# Side-chain replacements in a nanobody designed against a bacterial cytotoxin

The target, a bacterial cytotoxin or possibly one domain of it: MELYFTEQFEAAYDKLTADEKRGVLKALNLLGDNPKYSSLYVKKMEGCRNIWEARSSKRVRMTFEMKGNVILLRNVGEHDRVLKNP

The starting binder, a nanobody (VHH): EVQLVESGGGLVQPGGSLRLSCAASRFDFDDSLMYWVRQAPGKGLEWVSEIIGGGDSTKYPDSVKGRFTISRDNAKNTLYLQMNSLRPEDTAVYYCAAYVLDKSSGKLKVSEYRGQGTLVTVSS

Co-folded model of the target and the binder:
């Protein structure tokens, strides 16, 4: 998969704690290899057109759009915050 | 291209200490997760410690907690593992490794790298 990111994703990533960045880096490595890895818990978000979520940890989520072999990363952070602005 | 080169392995008696070094080159050290893994003879890889970001977030498994300390010197692009109170079961090849984030022109890649390893033998 080819990964791209928005300005929103970059700003949100830069605000993560060191522990959160650790989980996100591992999750991004897996997501780039295969979004179907069960540990990512990838699912389509309810009520959104072509927005997907993946887990980085119990509390941290990433959102993205997916088309063909391209993933556009949109947001990352605490689950409830990411749900309000996917 | 990213290079990781370990040094500082050798033969040490039980209860002794060693300090491993890992020289890292050609990547942004501040945007990486760096870690040590080891492989004992006939065993799989075991995670030993990790450090990320500005250097203050570290983690250890119970098998080494209190005896091993990971640290890094960003000015020298060097990762360290201080190993104290060494035991025969710490005998292994120790590898330095990293997840490296590369950002350019809106494109993102996270890659994993691992060095060639340094042998630590703990024996009388």
């Amino acid at each position: 998969m080819e990964l791209y990111f928005t300005e929103q994703f970059e700003a949100a990533y830069d605000k993560l704690t060191a522990d959160e960045k650790r989980g996100v880096l591992k999750a991004l490595n897996l997501l780039g290899d295969n979004p179907k890895y069960s540990s990512l818990y990838v699912k389509k978000m309810e009520g959104c057109r072509n927005i997907w979520e993946a887990r980085s940890s119990k509390r941290v989520r990433m959102t993205f759009e997916m088309k063909g072999n391209v993933i556009l990363l949109r947001n990352v952070g605490e689950h409830d915050r990411v749900l309000k602005n996917p | 291209e990213v290079q990781l080169v370990e040094s500082g392995g050798g033969l040490v008696q039980p209860g002794g200490s060693l300090r491993l070094s890992c020289a890292a080159s050609r990547f942004d050290f501040d945007d990486s997760l760096m870690y040590w893994v080891r492989q004992a003879p006939g065993k799989g890889l075991e995670w030993v410690s990790e450090i990320i970001g500005g250097g203050d977030s570290t983690k250890y498994p119970d098998s080494v907690k209190g005896r091993f300390t990971i640290s890094r010197d960003n000015a020298k692009n060097t990762l360290y593992l201080q190993m104290n109170s060494l035991r025969p079961e710490d005998t292994a090849v120790y590898y330095c490794a990293a997840y490296v984030l590369d950002k350019s022109s809106g494109k993102l890649k996270v890659s994993e790298y691992r060095g060639q390893g340094t042998l630590v033998t703990v024996s009388s």

The site had two parts: a strand running through target residues L3, Y4 and F5, and a helical surface carrying E10, Y13 and the stretch from A18 to N29. The nanobody's CDR3 paired with the strand and lay against the helices, while its CDR1 and CDR2 gathered around target R22. Residues are numbered sequentially along each chain, without an antibody numbering scheme.

All structures and binding effects here were computed, so they are plausible guesses rather than measurements. Each variant was made from, and compared with, the best design at that point, called the parent sequence.

## V to A at position 100

For V to A at position 100, the predicted verdict was a loss in binding. Neither side chain at this CDR3 position kept a steady contact with the target. Elsewhere, binder V110 came off target L25, while binder K103 gained a salt bridge to target D14. The valine may have supported the shape of the loop, though the contacts offered no direct explanation.

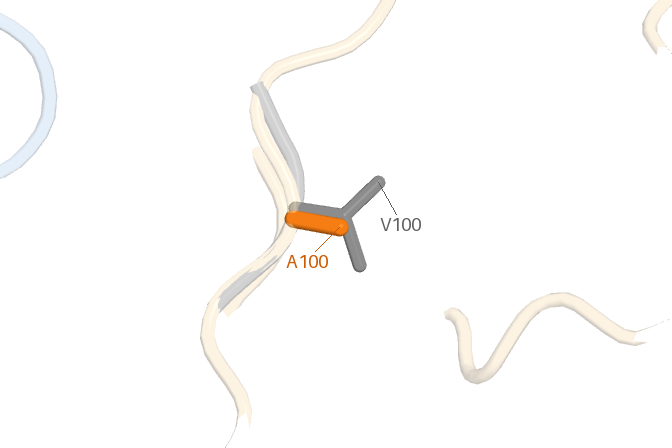
V to A at position 100, with the old side chain gray and the new one orange; target residues, blue in these close-ups, are here too distant to be drawn. These views use one predicted model apiece and draw its polar contacts as dashes; the text counts only contacts that most of the models share.

## L to W at position 33 and G to L at position 106

The predicted effect of L to W at position 33 with G to L at position 106 was much weaker binding. In the parent sequence, L33 of CDR1 rested against target R22, and G106 of CDR3 shared a main-chain hydrogen bond with target F5. The variant could not be placed reliably on the target. Both replacements added bulk at the interface, and either could have been responsible.

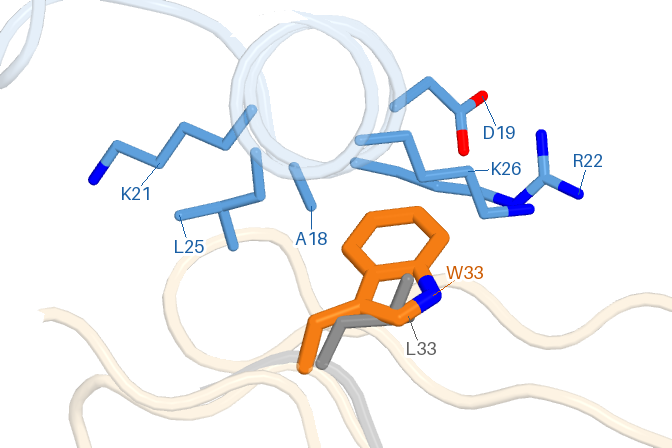
L to W at position 33, laid onto the parent's pose, near target K21, R22, L25 and K26.

## L to I at position 33 and L to A at position 108

The variant with L to I at position 33 and L to A at position 108 showed a large loss in predicted affinity. Binder L108 had paired its backbone with target L3 and set its side chain among target L3, F5, L28 and L73. No dependable complex emerged for the variant. Alanine would probably leave that hydrophobic patch underfilled, but its effect could not be separated from the isoleucine's.

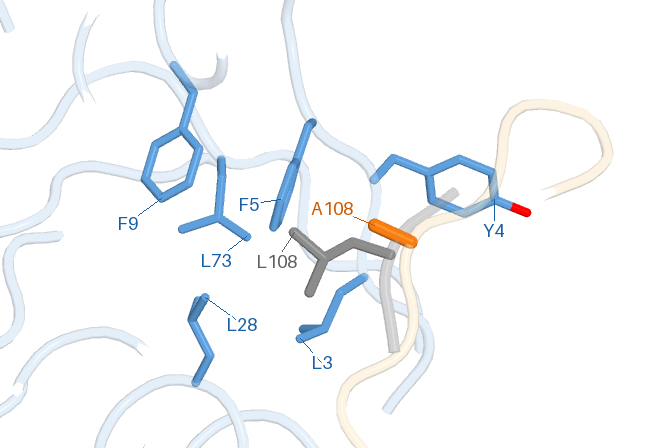
L to A at position 108, with target L3, F5, L28 and L73.

## Y to L at position 99 and K to T at position 107

For Y to L at position 99 with K to T at position 107, the computed verdict was neutral, and the parent sequence stayed. In CDR3, leucine kept the tyrosine's contact with target K26 but not with N29, and threonine lay against target Y4 as lysine had. Binder V110 lost its backbone hydrogen bond to target N29, while binder S57 and K103 gained polar contacts with target R22 and D14, respectively. These changes may have offset one another.

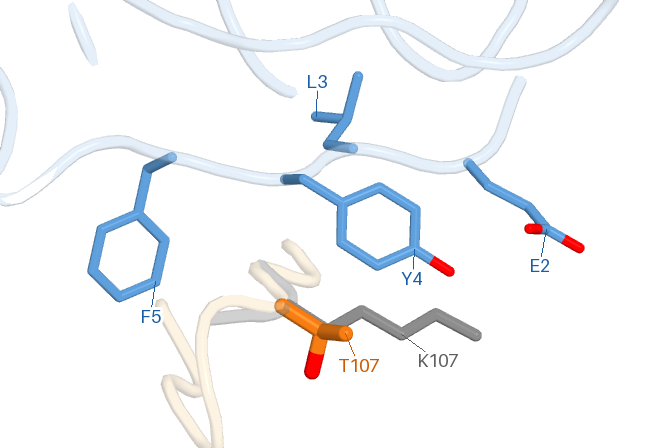
K to T at position 107, beside target E2, L3, Y4 and F5.

## S to K at position 57

S to K at position 57 was expected to weaken binding. The CDR2 serine had only grazed target A18, whereas lysine reached target D19 and formed a salt bridge. However, binder V110 lost both its packing against target L25 and its hydrogen bond to target N29. The new ion pair may not have repaid those losses, particularly with the positive charge of target R22 nearby.

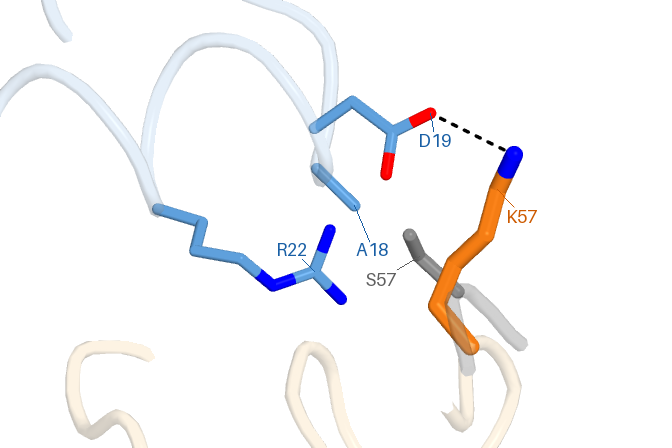
S to K at position 57, with target A18, D19 and R22.

## G to V at position 106

Modelled against the target, the variant with G to V at position 106 lost affinity. Glycine had made a backbone hydrogen bond with target F5, and with valine the binding geometry was too uncertain to read. Valine branches right beside the main chain, which may have been awkward where CDR3 met the target strand.

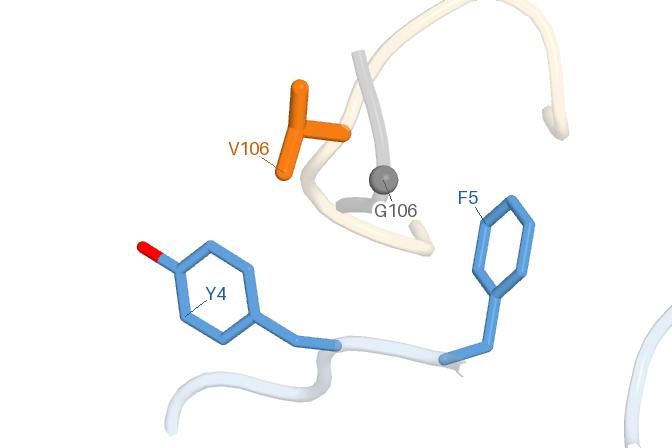
G to V at position 106, next to target Y4 and F5.

## G to R at position 106

For G to R at position 106, the predicted verdict was a gain in binding, and this variant became the parent sequence. Arginine preserved the main-chain pairing with target F5, added hydrogen bonds to the backbone of target F5 and T6, lay along F5 and E7, and formed a salt bridge with E10. Binder S57 also gained hydrogen bonds to target R22, although binder K103 and L108 came off target F5.

So the position did not require glycine. Arginine probably succeeded because its slender, flexible stem could carry a charged hydrogen-bond donor to an acidic patch, which neither valine nor leucine could do.

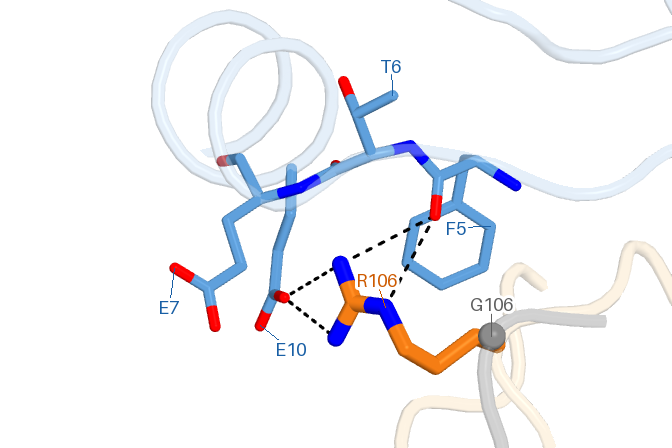
G to R at position 106, with target F5, T6, E7 and E10.

## L to W at position 33 and S to Y at position 57

The expected effect of L to W at position 33 with S to Y at position 57 was far weaker binding. Binder L33 had been touching target R22, L25 and K26, while binder S57 hydrogen-bonded to target D19 and R22. The variant found no convincing placement. Two large aromatics may have crowded target R22, but neither was tested alone.

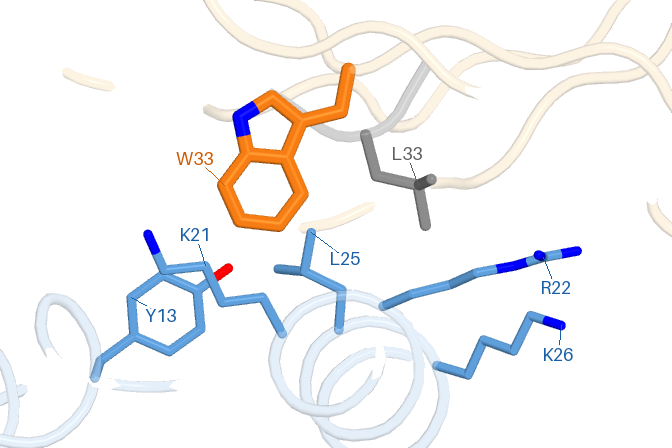
L to W at position 33, with target Y13, K21, R22, L25 and K26.

## E to R at position 50 and L to H at position 108

The variant combining E to R at position 50 with L to H at position 108 suffered a large loss in computed affinity. Binder E50 had formed salt bridges with target R22 and K26, and binder L108 had rested on target L3 and L28. There was no reliable structure to inspect, but both replacements were chemically suspect: one aimed a positive charge at two others, and the second put a polar ring on a hydrophobic surface.

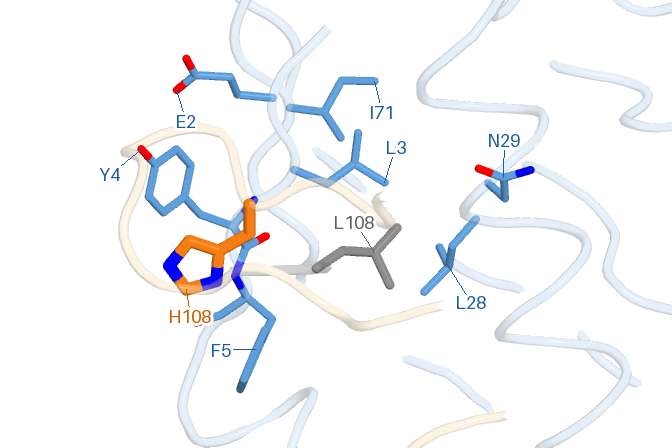
L to H at position 108, laid onto the parent's pose, near target L3, F5 and L28.

## L to I at position 33

For L to I at position 33 alone, the predicted verdict was a loss in binding. Isoleucine held on to target R22 and L25 but gave up K26. Contacts also shifted in CDR3, where Y99 lost a hydrogen bond to target N29 and L108 gained packing against target F5 and L73. Since the two side chains are equal in size, the position of the branch probably mattered.

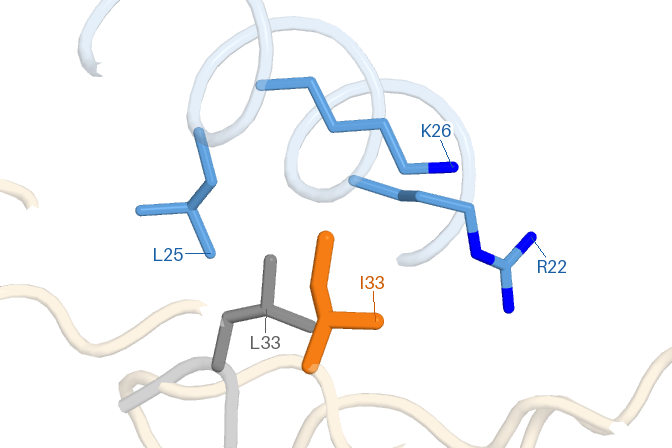
L to I at position 33, with target R22, L25 and K26.

## L to V at position 101

L to V at position 101 was expected to leave binding neither stronger nor weaker, and it was not kept. The CDR3 leucine had reached target F5, F9, Y13 and L25, whereas the shorter valine reached only L25. Gains elsewhere may have compensated: binder R106 formed a salt bridge with target E7, and binder K103 and L108 settled against target F5.

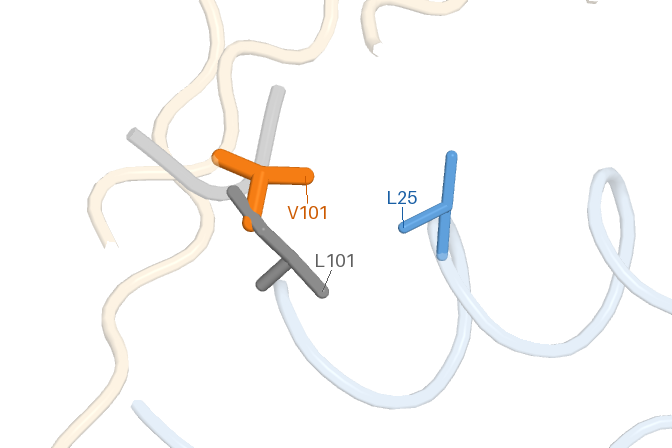
L to V at position 101, with the old binder laid onto the new pose, beside target L25.

## L to I at position 108

The variant with L to I at position 108 showed a large drop in predicted affinity. Leucine had paired its backbone with target L3 and contacted L3 and L28, but isoleucine touched only target F5. Binder R106 also lost a hydrogen bond to the backbone of F5. Moving a single methyl group apparently disturbed the pairing between CDR3 and the target strand.

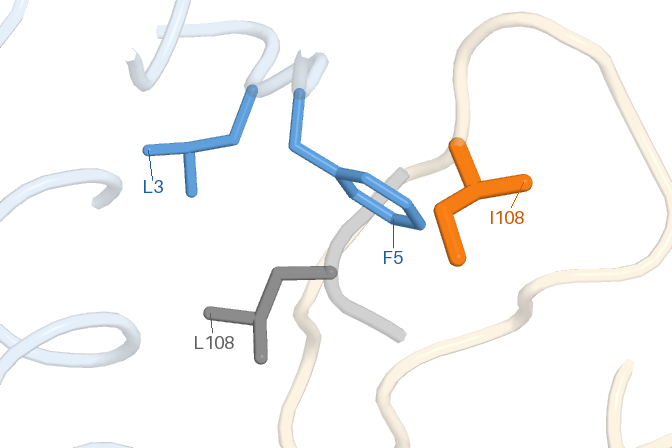
L to I at position 108, with the old binder laid onto the new pose, beside target L3 and F5.

## E to F at position 112

For E to F at position 112, the computed verdict was a large loss in binding. Neither residue at this CDR3 position made a lasting target contact. Binder L33 and Y99 came off target L25, and Y99 lost its hydrogen bond to target N29, while other CDR3 packing increased. These shifts did not explain the size of the loss; an effect on loop conformation was one possibility.

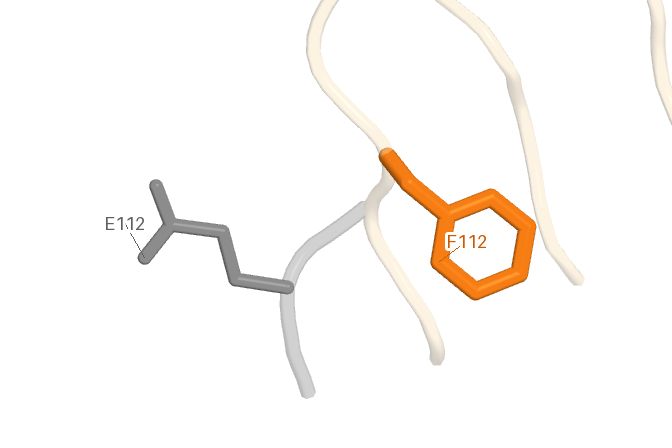
E to F at position 112, with the old binder laid onto the new pose and no target residue near enough to draw.

## L to Y at position 101 and V to I at position 110

The predicted effect of L to Y at position 101 with V to I at position 110 was much weaker binding. Binder L101 had sat among target F5, F9, Y13 and L25, while binder V110 just brushed target N29. The variant gave no trustworthy complex. Either enlargement, or both, may have overfilled the space between CDR3 and the helices.

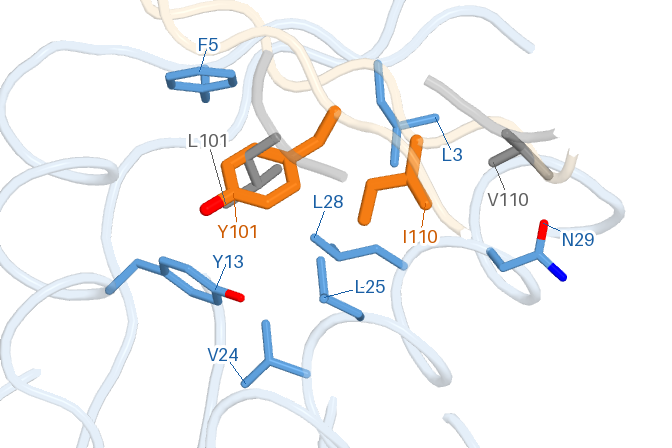
L to Y at position 101 and V to I at position 110, laid onto the parent's pose, near target F5, Y13, L25, L28 and N29.

## S to N at position 57

Modelled against the target, the variant with S to N at position 57 gained affinity, and N57 joined R106 in the parent sequence. Asparagine kept the side-chain and backbone hydrogen bonds to target R22, and exchanged serine's bond to target D19 for packing against A18. Binder K59 gained a salt bridge to target D19, and binder K103 and L108 returned to target F5, though binder L33 and Y99 left target L25. A compact, neutral amide seemed to suit this mixed-charge surface better than lysine had.

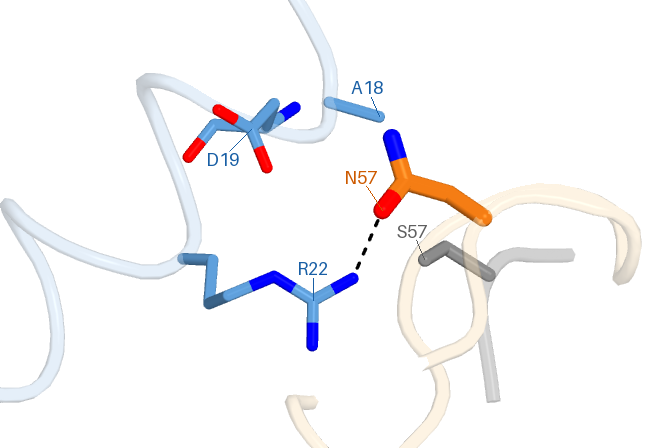
S to N at position 57, with target A18, D19 and R22.

## D to E at position 31 and S to G at position 105

For D to E at position 31 with S to G at position 105, the predicted verdict was a gain in binding, and both were carried forward. The CDR1 aspartate had only skimmed target L25, whereas glutamate, one methylene longer, formed a salt bridge with target K21. Glycine, like serine, hardly met target F5, but neighbouring binder R106 recovered hydrogen bonds to the backbone of target F5 and T6. The benefit could have come from the ion pair, a more flexible CDR3, or both.

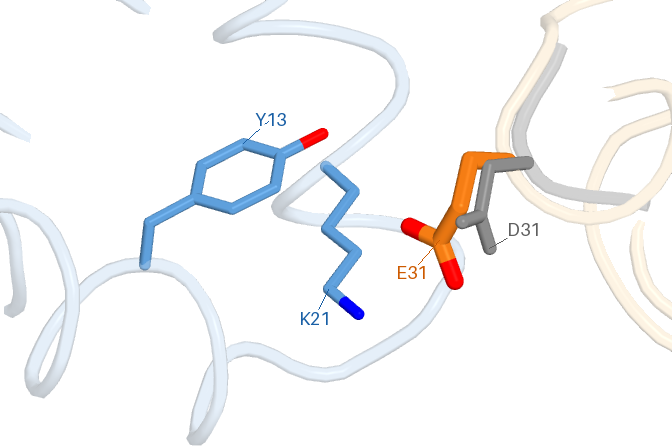
D to E at position 31, with target Y13 and K21.

## L to I at position 33, alongside E31, N57 and G105

In this parent sequence, L to I at position 33 was again expected to weaken binding. Leucine had contacted target R22 and K26, whereas isoleucine contacted L25 and K26. Target R22 lost its salt bridge with binder E50 and took up binder D30 instead, and binder I52 left target A18. The details differed from the earlier attempt, but both suggested a preference for leucine's shape against this helix.

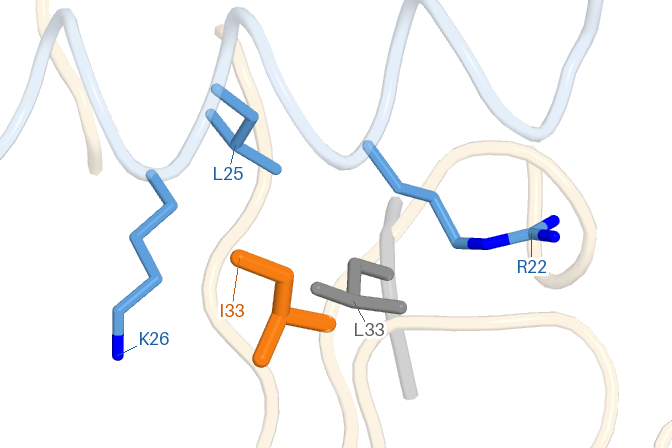
L to I at position 33, beside target R22, L25 and K26.

## V to W at position 110

The variant with V to W at position 110 showed a large loss in computed affinity. Valine had nestled against target L25, L28 and N29, with its backbone hydrogen-bonded to N29. With tryptophan, the nanobody had no well-defined position on the target. The indole was probably too large for so close an approach to the helix.

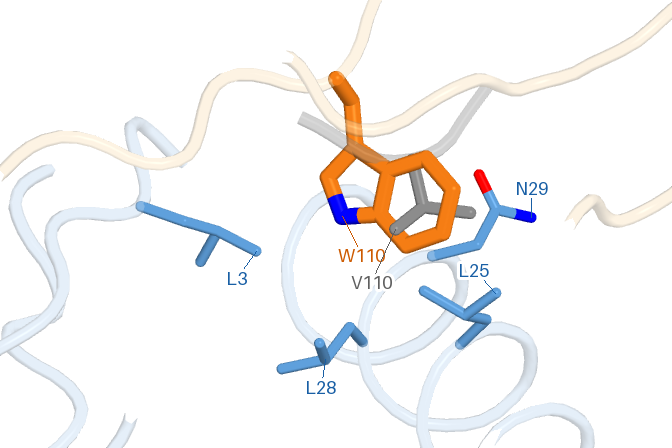
V to W at position 110, with target L3, L25, L28 and N29.

## L to V at position 101, alongside E31, N57 and G105

For L to V at position 101 in this background, the predicted verdict was a loss in binding. Valine kept target L25 but fell short of Y13. Binder N57 also lost its backbone hydrogen bond to target R22, and binder L108 came off target L73. No new contacts appeared in exchange, which may be why a previously neutral replacement now carried a cost.

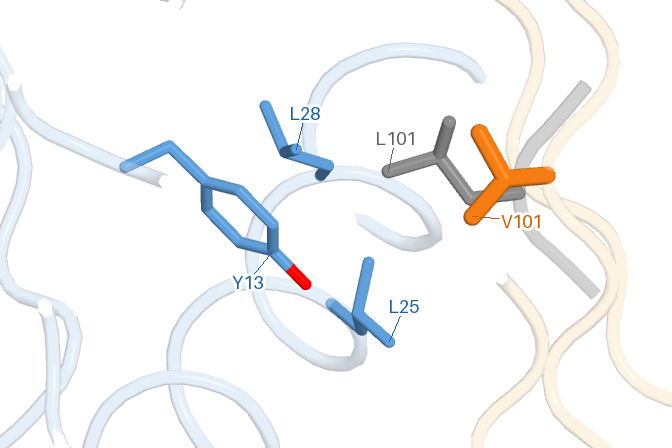
L to V at position 101, with target Y13, L25 and L28.

## The final design and what the target favored

The best design carried D to E at position 31, S to N at position 57, S to G at position 105 and G to R at position 106. It was predicted to bind far better than the starting nanobody, with a confidently modelled interface.

Its sequence: EVQLVESGGGLVQPGGSLRLSCAASRFDFDESLMYWVRQAPGKGLEWVSEIIGGGDNTKYPDSVKGRFTISRDNAKNTLYLQMNSLRPEDTAVYYCAAYVLDKSGRKLKVSEYRGQGTLVTVSS

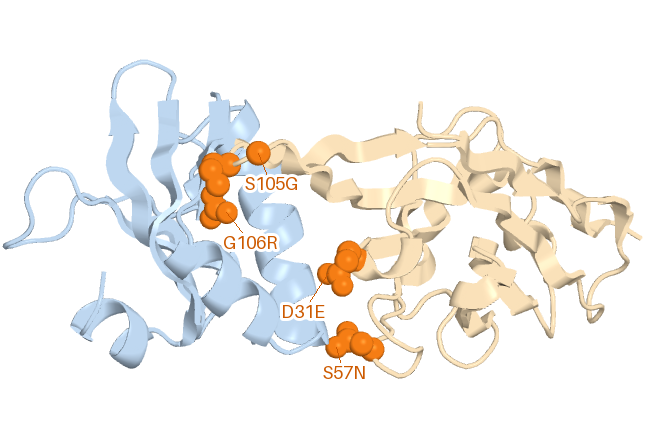
The final complex, with the target pale blue, the binder pale orange and the side chains that differ from the start as orange spheres.

Along the target strand, the predictions favored a CDR3 that paired its backbone with target L3 and F5 through positions 108 and 106. Leucine was preferred at 108 for the hydrophobic patch, and arginine at 106 reached both the target backbone and E10. Moderately sized aliphatic residues, binder L101 and V110, covered target Y13, L25 and L28. Binder positions 99 and 107 tolerated the one paired change tried.

Around target K21, R22 and K26, the predictions favored acidic and compact polar partners: glutamate at binder position 50 and asparagine at 57, with leucine at 33 packed alongside. Binder E31 fitted that pattern, although its benefit was seen only together with G105.

The predictions disfavored beta-branched residues at binder positions 33, 106 and 108, lysine at 57, tryptophan at 110 and, in the final background, valine at 101. Every variant with an aromatic at 33, 57 or 101, or a reversed charge at 50, also fared badly, though each carried a second replacement. Even binder V100 and E112, with no steady target contact, were better kept than exchanged for the residues tried.